Interviewer: What surface does the binder cover?

Designer: A mostly helical patch on an HxlR-family DNA-binding transcriptional regulator from Chitinophaga, where nonpolar side chains lie among basic ones. The structures are models, so every effect on binding is a prediction rather than a measurement.

Interviewer: The target sequence is: METATCTDKCRTVMPAAEDALYIIAGKWKVRIIIALASGDKRFNELQRTLTGISARVLSNELKDLELNGLVSRKTLDNGTVLYVRNAYADSLRNVMHELVQWGIGHKEKIRNREI

The starting design, a 63-residue minibinder, is: SRRERRRRALMMFFIGAELAWRAAEEGTPRGRREQREALRIMGIAADGDPEEAERRYRRVFLQ

Structure prediction before any mutation:
């Protein structure tokens, strides 16, 4: 995979950036993932955690998150459905963490007149 | 300016996410309270009000 031409690399950059921004830039997807980081939750527990989200929007967002491998559904023996954050979501957390760290450092450089 | 407010809103959204993820891992009543507050900061920022998001951040996390 190391020898792709610049043109081939350029063709993959736009779709990859679009996929990442689709997940990160929404009002609810990252917040849903974070709500599940404290434990598996039923649909109504998620809705209560995410003040202001409608059931229709939450349902659609969860379907999208499942399609993207970030969230799973687990059905218990008693029929209860739980939503589960997949370990893959940690890679998204790392991206967002590094963005914040860069911003913090950047503000400090401006404040200290280093740039 | 409107562009500067947009950038500040994005920053507050990501700061809220950092705080919320850290709080969710704590597994304590304090952690759950902080998670809820950080999620609220993210919501305020996503609604385009970085000034209110920052005021809440300072009140809850910097006092």

What happens when the binder takes Glu18→Leu, Ala20→Val and Gly43→Gln?

Designer: The calculation strongly disfavors that variant. In the starting design, Glu18 on helix 1 hydrogen-bonds to target His97, Ala20 rests against target Ile34, and Gly43 on helix 2 grazes target Arg31. The variant has no reliable placement. The lost hydrogen bond or the added bulk could be responsible. The start remains our template, the best design so far.

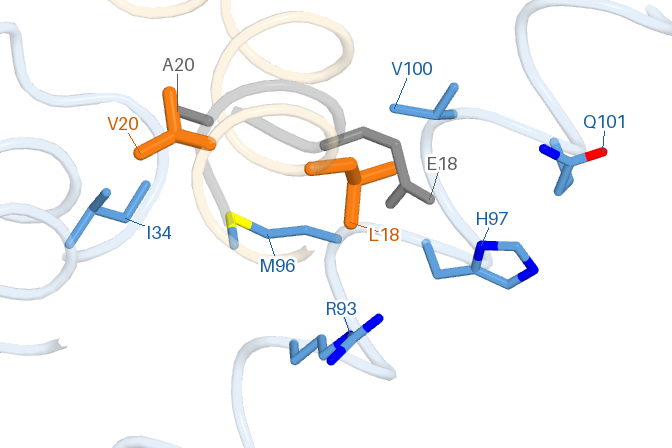
Glu18→Leu and Ala20→Val, with old side chains gray, new ones orange, and target residues including Ile34 and His97 blue. Throughout, dashed lines are the polar contacts of just the one model drawn; the text goes by what most predictions agree on, which may be fewer bonds.

Interviewer: And Trp21→Ile alone?

Designer: It is predicted to bind far more weakly. From helix 1, the tryptophan spans target Val30, Ile34, Arg93 and Met96. With isoleucine, no dependable binding mode emerges, suggesting that a small branched group cannot replace the broad ring.

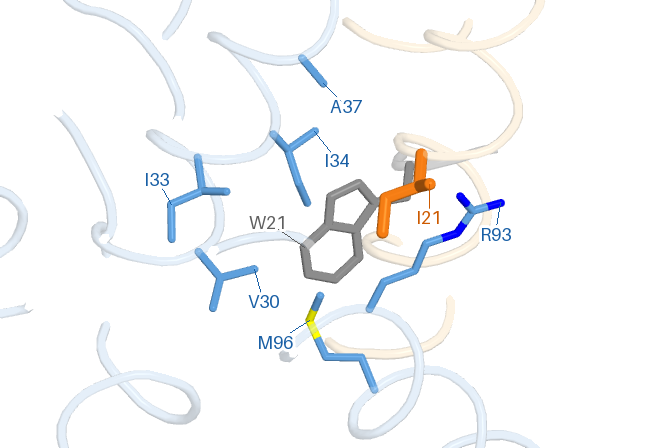
Trp21→Ile with target Val30, Ile34, Arg93 and Met96.

Interviewer: What about Leu39→Thr, on helix 2?

Designer: It is inferior by the score. Leucine lies against target Arg31 and Ile34, whereas the variant's position is uncertain. Shorter, more polar threonine probably covers that surface less well.

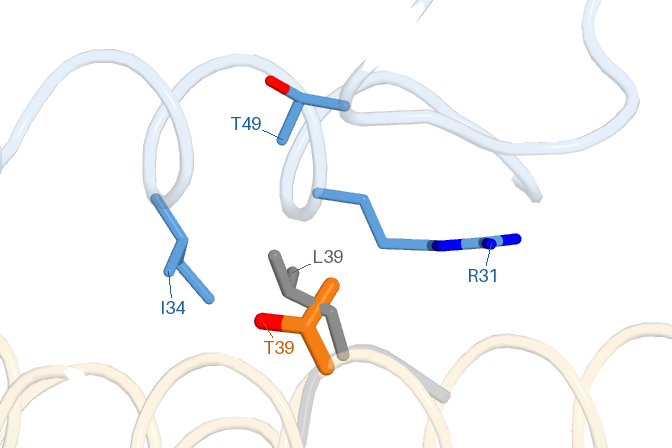
Leu39→Thr with target Arg31, Ile34 and Thr49.

Interviewer: How do Phe13→Tyr, Trp21→Val and Glu25→Asp fare?

Designer: They are heavily disfavored, and the model cannot place the binder reliably. Binder Phe13 makes only glancing contacts, but Glu25 forms a salt bridge with target Arg93 that aspartate may be too short to keep. Losing the tryptophan is a plausible cause, though it isn't isolated here.

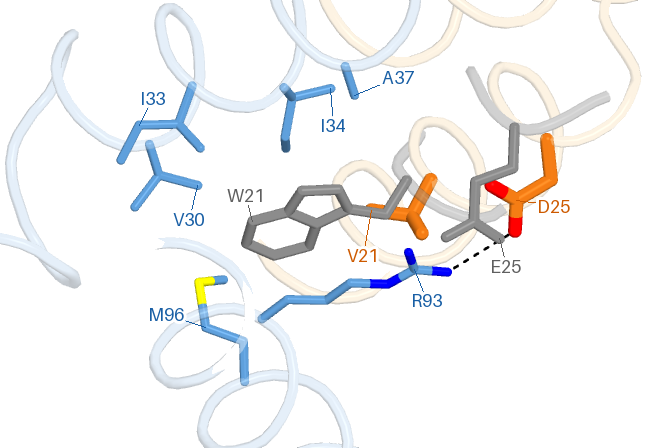
Trp21→Val and Glu25→Asp with target Ile34, Arg93 and Met96.

Interviewer: What about Ile15→Glu, Gln35→Met and Arg36→Glu?

Designer: The calculation strongly favors them, and all three enter the template. On helix 2, Gln35 hydrogen-bonds to target Ser38 and the backbone of target Ile34; methionine instead nestles against both residues. Binder Glu15 brushes target Val100, as isoleucine does, and Glu36 just reaches target Thr49, where arginine has no lasting contact. The backbone of binder Leu39 gains a hydrogen bond to target Arg31, while binder Trp21 loses its packing with target Val30 and Met96. The new packing or the added negative charge may suit this basic patch, but no single mutation can take the credit.

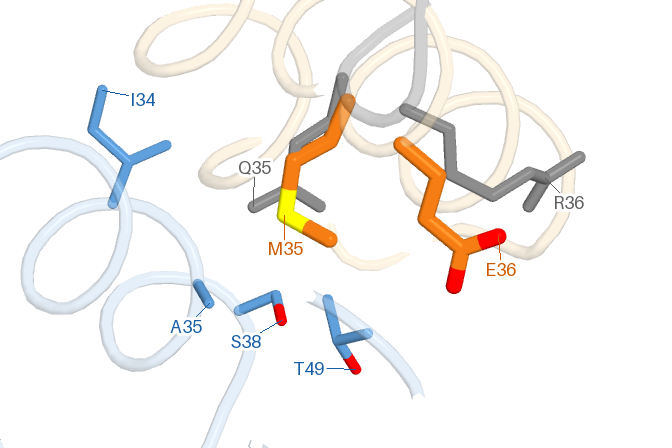
Gln35→Met and Arg36→Glu with target Ile34, Ser38 and Thr49.

Interviewer: What does Trp21→Leu do to this template?

Designer: Predicted binding is much weaker. The ring here sits against target Ile33, Ile34 and Arg93, and leucine yields no trustworthy arrangement. As with isoleucine and valine, being hydrophobic seems insufficient without the ring's size and shape.

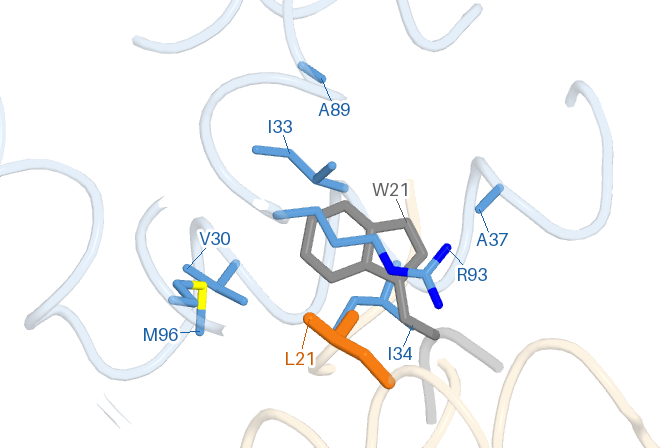
Trp21→Leu laid onto the earlier design's pose, with target Ile33, Ile34 and Arg93.

Interviewer: And Met12→Leu, Phe14→Leu and Met35→Trp?

Designer: That variant is far inferior by the score. Binder position 12 has no stable contact either way. Phe14 presses against target Met96, Leu99 and Val100, which leucine only skims. Trp35 hydrogen-bonds to the backbone of target Ile34 and covers target Ala35, Ser38 and Thr49, but binder Leu39 loses its hydrogen bond. The losses may outweigh the gains.

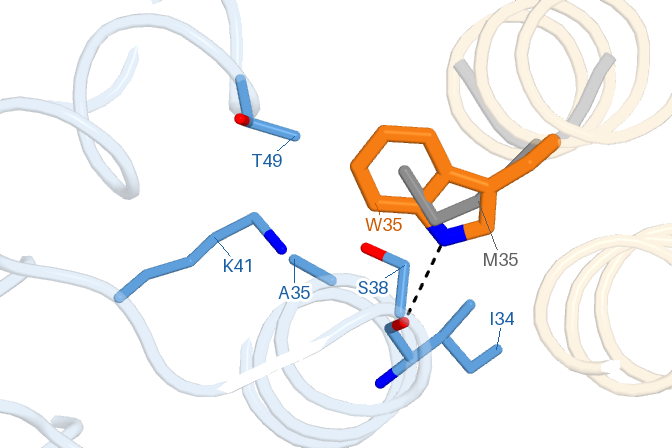
Met35→Trp with target Ile34, Ala35, Ser38 and Thr49.

Interviewer: What comes of Phe14→Trp, Arg22→Met and Ala24→Gly?

Designer: They are strongly disfavored. Trp14 keeps target Met96 and Leu99 and trades target Val100 for Ile24 and Val30, while Met22 removes a positive charge near target Arg93. However, Gly24 gives up alanine's snug fit against target Ala37 and Ser38, and the binder's Leu39 hydrogen bond disappears. Glycine may also loosen helix 1, though these effects cannot be separated.

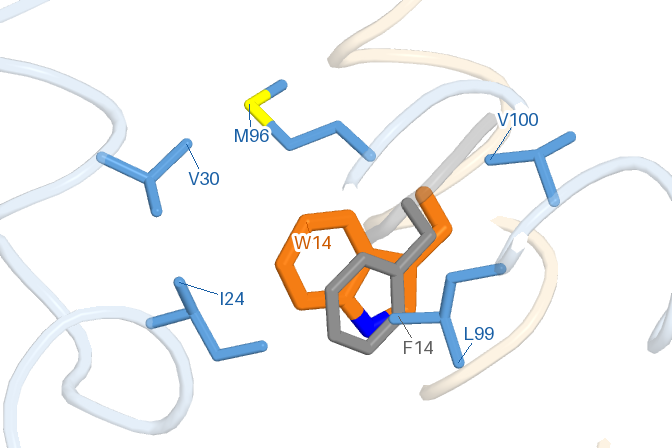
Phe14→Trp with target Ile24, Val30, Met96 and Leu99.

Interviewer: And Arg3→Glu?

Designer: It is about level by the score, so the template stays. Neither side chain, early in helix 1, holds a contact with the target, which probably explains why reversing the charge matters so little.

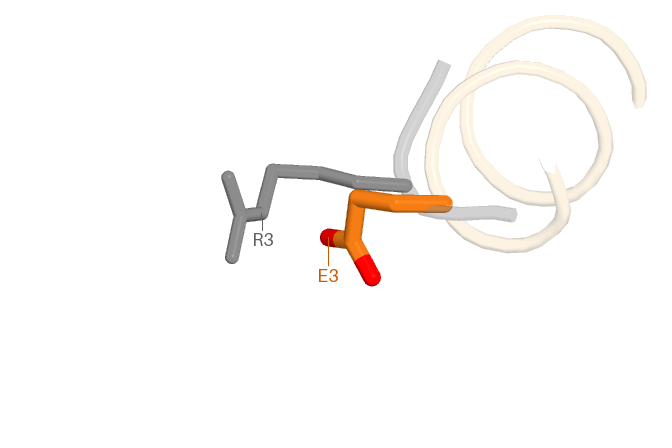
Arg3→Glu, with no target residue near enough to draw.

Interviewer: How about Glu15→Leu, Ala17→Glu and Arg22→Phe?

Designer: The variant is predicted to bind far more weakly, and its placement is unresolved. In the template, Glu15 grazes target Val100, Arg22 lies near target Arg93, and Ala17 lightly meets target Val30, Ile34 and Met96. Burying glutamate among those last three nonpolar residues could be costly, although the other mutations may contribute.

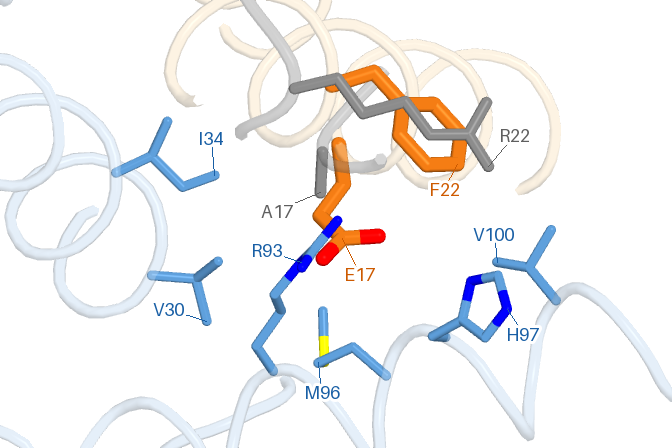
Ala17→Glu and Arg22→Phe with target Val30, Ile34, Arg93 and Met96.

Interviewer: What does Gly16→Met do?

Designer: It is predicted to bind more tightly and joins the template. Neither residue makes a lasting target contact, so direct contacts don't explain the gain. Elsewhere, binder Trp21 regains target Met96, and binder Leu39 leaves target Ala35. Methionine suits helices better than glycine does, so it may steady helix 1.

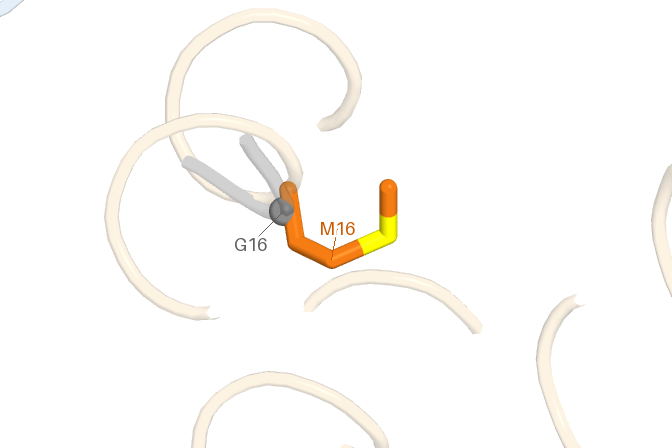
Gly16→Met, with no target residue within drawing range.

Interviewer: And Glu25→Arg, Met35→Val and Ala46→Glu?

Designer: The calculation heavily disfavors them. Arg25 turns the salt bridge with target Arg93 into a meeting of like charges. Val35 loses methionine's contact with target Ser38 and only brushes target Ile34. Glu46 stays against target Lys27, like alanine, and adds a salt bridge to target Arg31, but binder Leu39 loses its hydrogen bond to that arginine. Repulsion and lost contacts plausibly outweigh the new pairing.

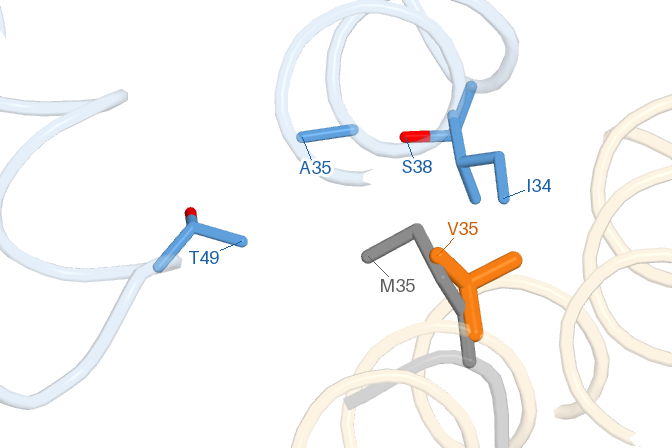
Met35→Val with target Ile34, Ala35, Ser38 and Thr49.

Interviewer: What about Ala17→Leu alone?

Designer: It is far inferior by the score. Alanine scarcely reaches target Val30 and Ile34, whereas leucine packs against both and target Met96. Yet binder Trp21 loses Met96, and binder Ala46 loses target Lys27. Despite some gains elsewhere, the larger side chain may wedge the interface out of its preferred fit.

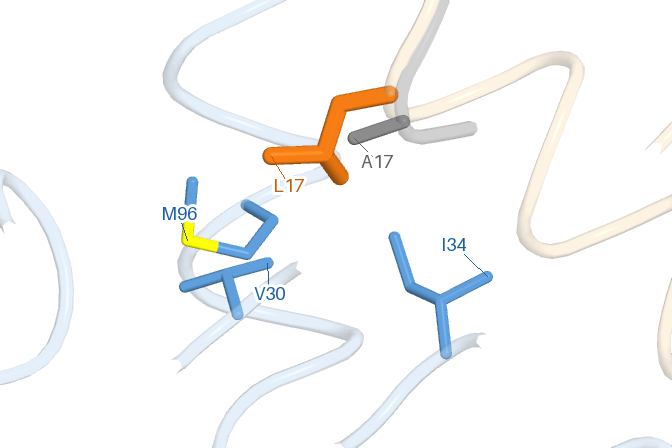
Ala17→Leu with target Val30, Ile34 and Met96.

Interviewer: How do Ala17→Ser, Glu18→Asp and Asp47→Ser compare?

Designer: They are disfavored. Ser17 makes only light contacts, much like alanine, and Asp18 keeps the hydrogen bond to target His97. Ser47, on helix 2, drops the salt bridge to target Lys27, and binder Trp21 loses target Met96. Either loss could contribute.

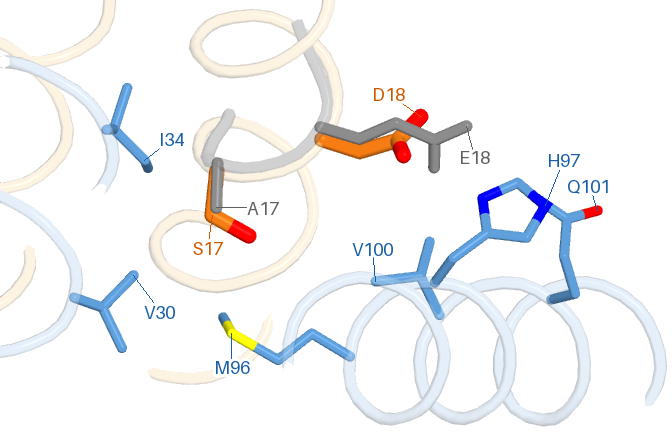
Ala17→Ser and Glu18→Asp with target Val30, Ile34, Met96 and His97.

Interviewer: And Ala20→Glu, Ala24→Phe and Met35→Ser?

Designer: Binding is expected to be much weaker, with no convincing docked arrangement. The template's Ala20 fits against target Ile34, its Ala24 against target Ala37 and Ser38, and its Met35 against Ser38 too. Charge and bulk probably fit poorly at those alanine sites, and serine lacks methionine's reach.

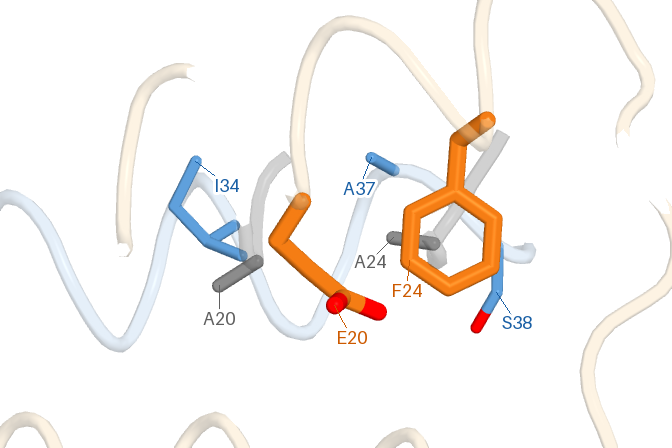
Ala24→Phe and Ala20→Glu with target Ile34, Ala37 and Ser38.

Interviewer: What happens with Asp47→Pro?

Designer: It is strongly disfavored by the calculation. Proline makes no stable target contact, so the salt bridge to target Lys27 goes, as does binder Ala46's packing against that lysine. Serine also removes this bridge, and proline may additionally distort helix 2.

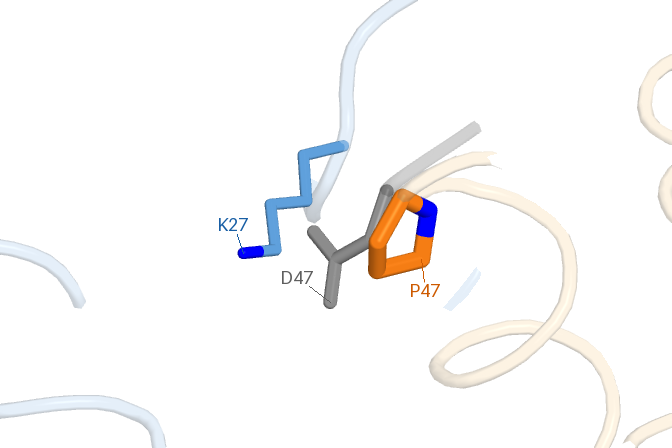
Asp47→Pro with target Lys27.

Interviewer: Which design comes out best overall?

Designer: The one carrying Ile15→Glu, Gly16→Met, Gln35→Met and Arg36→Glu. It is far superior to the start by the score, and its interface is modelled with confidence.

Its sequence is: SRRERRRRALMMFFEMAELAWRAAEEGTPRGRREMEEALRIMGIAADGDPEEAERRYRRVFLQ

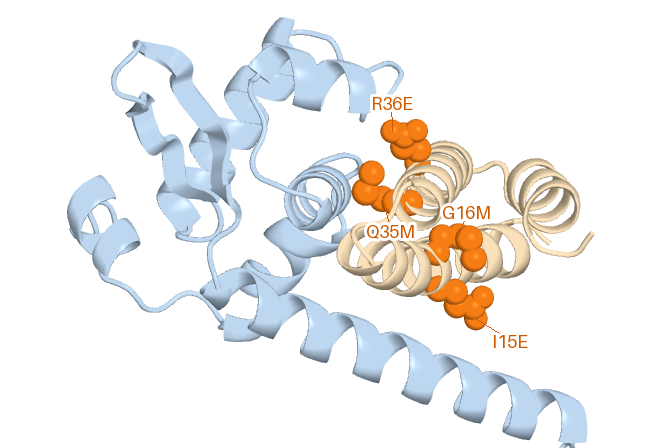
The final complex, with the target pale blue, the binder pale orange, and side chains that differ from the start as orange spheres.

Interviewer: So what does this target want from a binder?

Designer: On helix 1, the predictions favor a broad ring, Trp21, against target Ile33, Ile34, Arg93 and Met96, with Phe14 against target Ile24 and Met96. Alanine appears to suit binder positions 17, 20 and 24, though only 17 is changed on its own. At 16, methionine is preferred to glycine.

On helix 2, the favored design lays nonpolar Leu39 and Met42 over target Arg31 and Ile34, with the Leu39 backbone hydrogen-bonded to that arginine, Met35 against target Ser38, and Ala46 against target Lys27. Acidic binder residues border this core: Glu18 meets target His97, Glu25 target Arg93, and Asp47 target Lys27.

The predictions argue against shrinking binder Trp21 or Leu39, enlarging Ala17, or putting proline at 47. More tentatively, they discourage burying a charge in the nonpolar center or facing target Arg93 with arginine at binder position 25.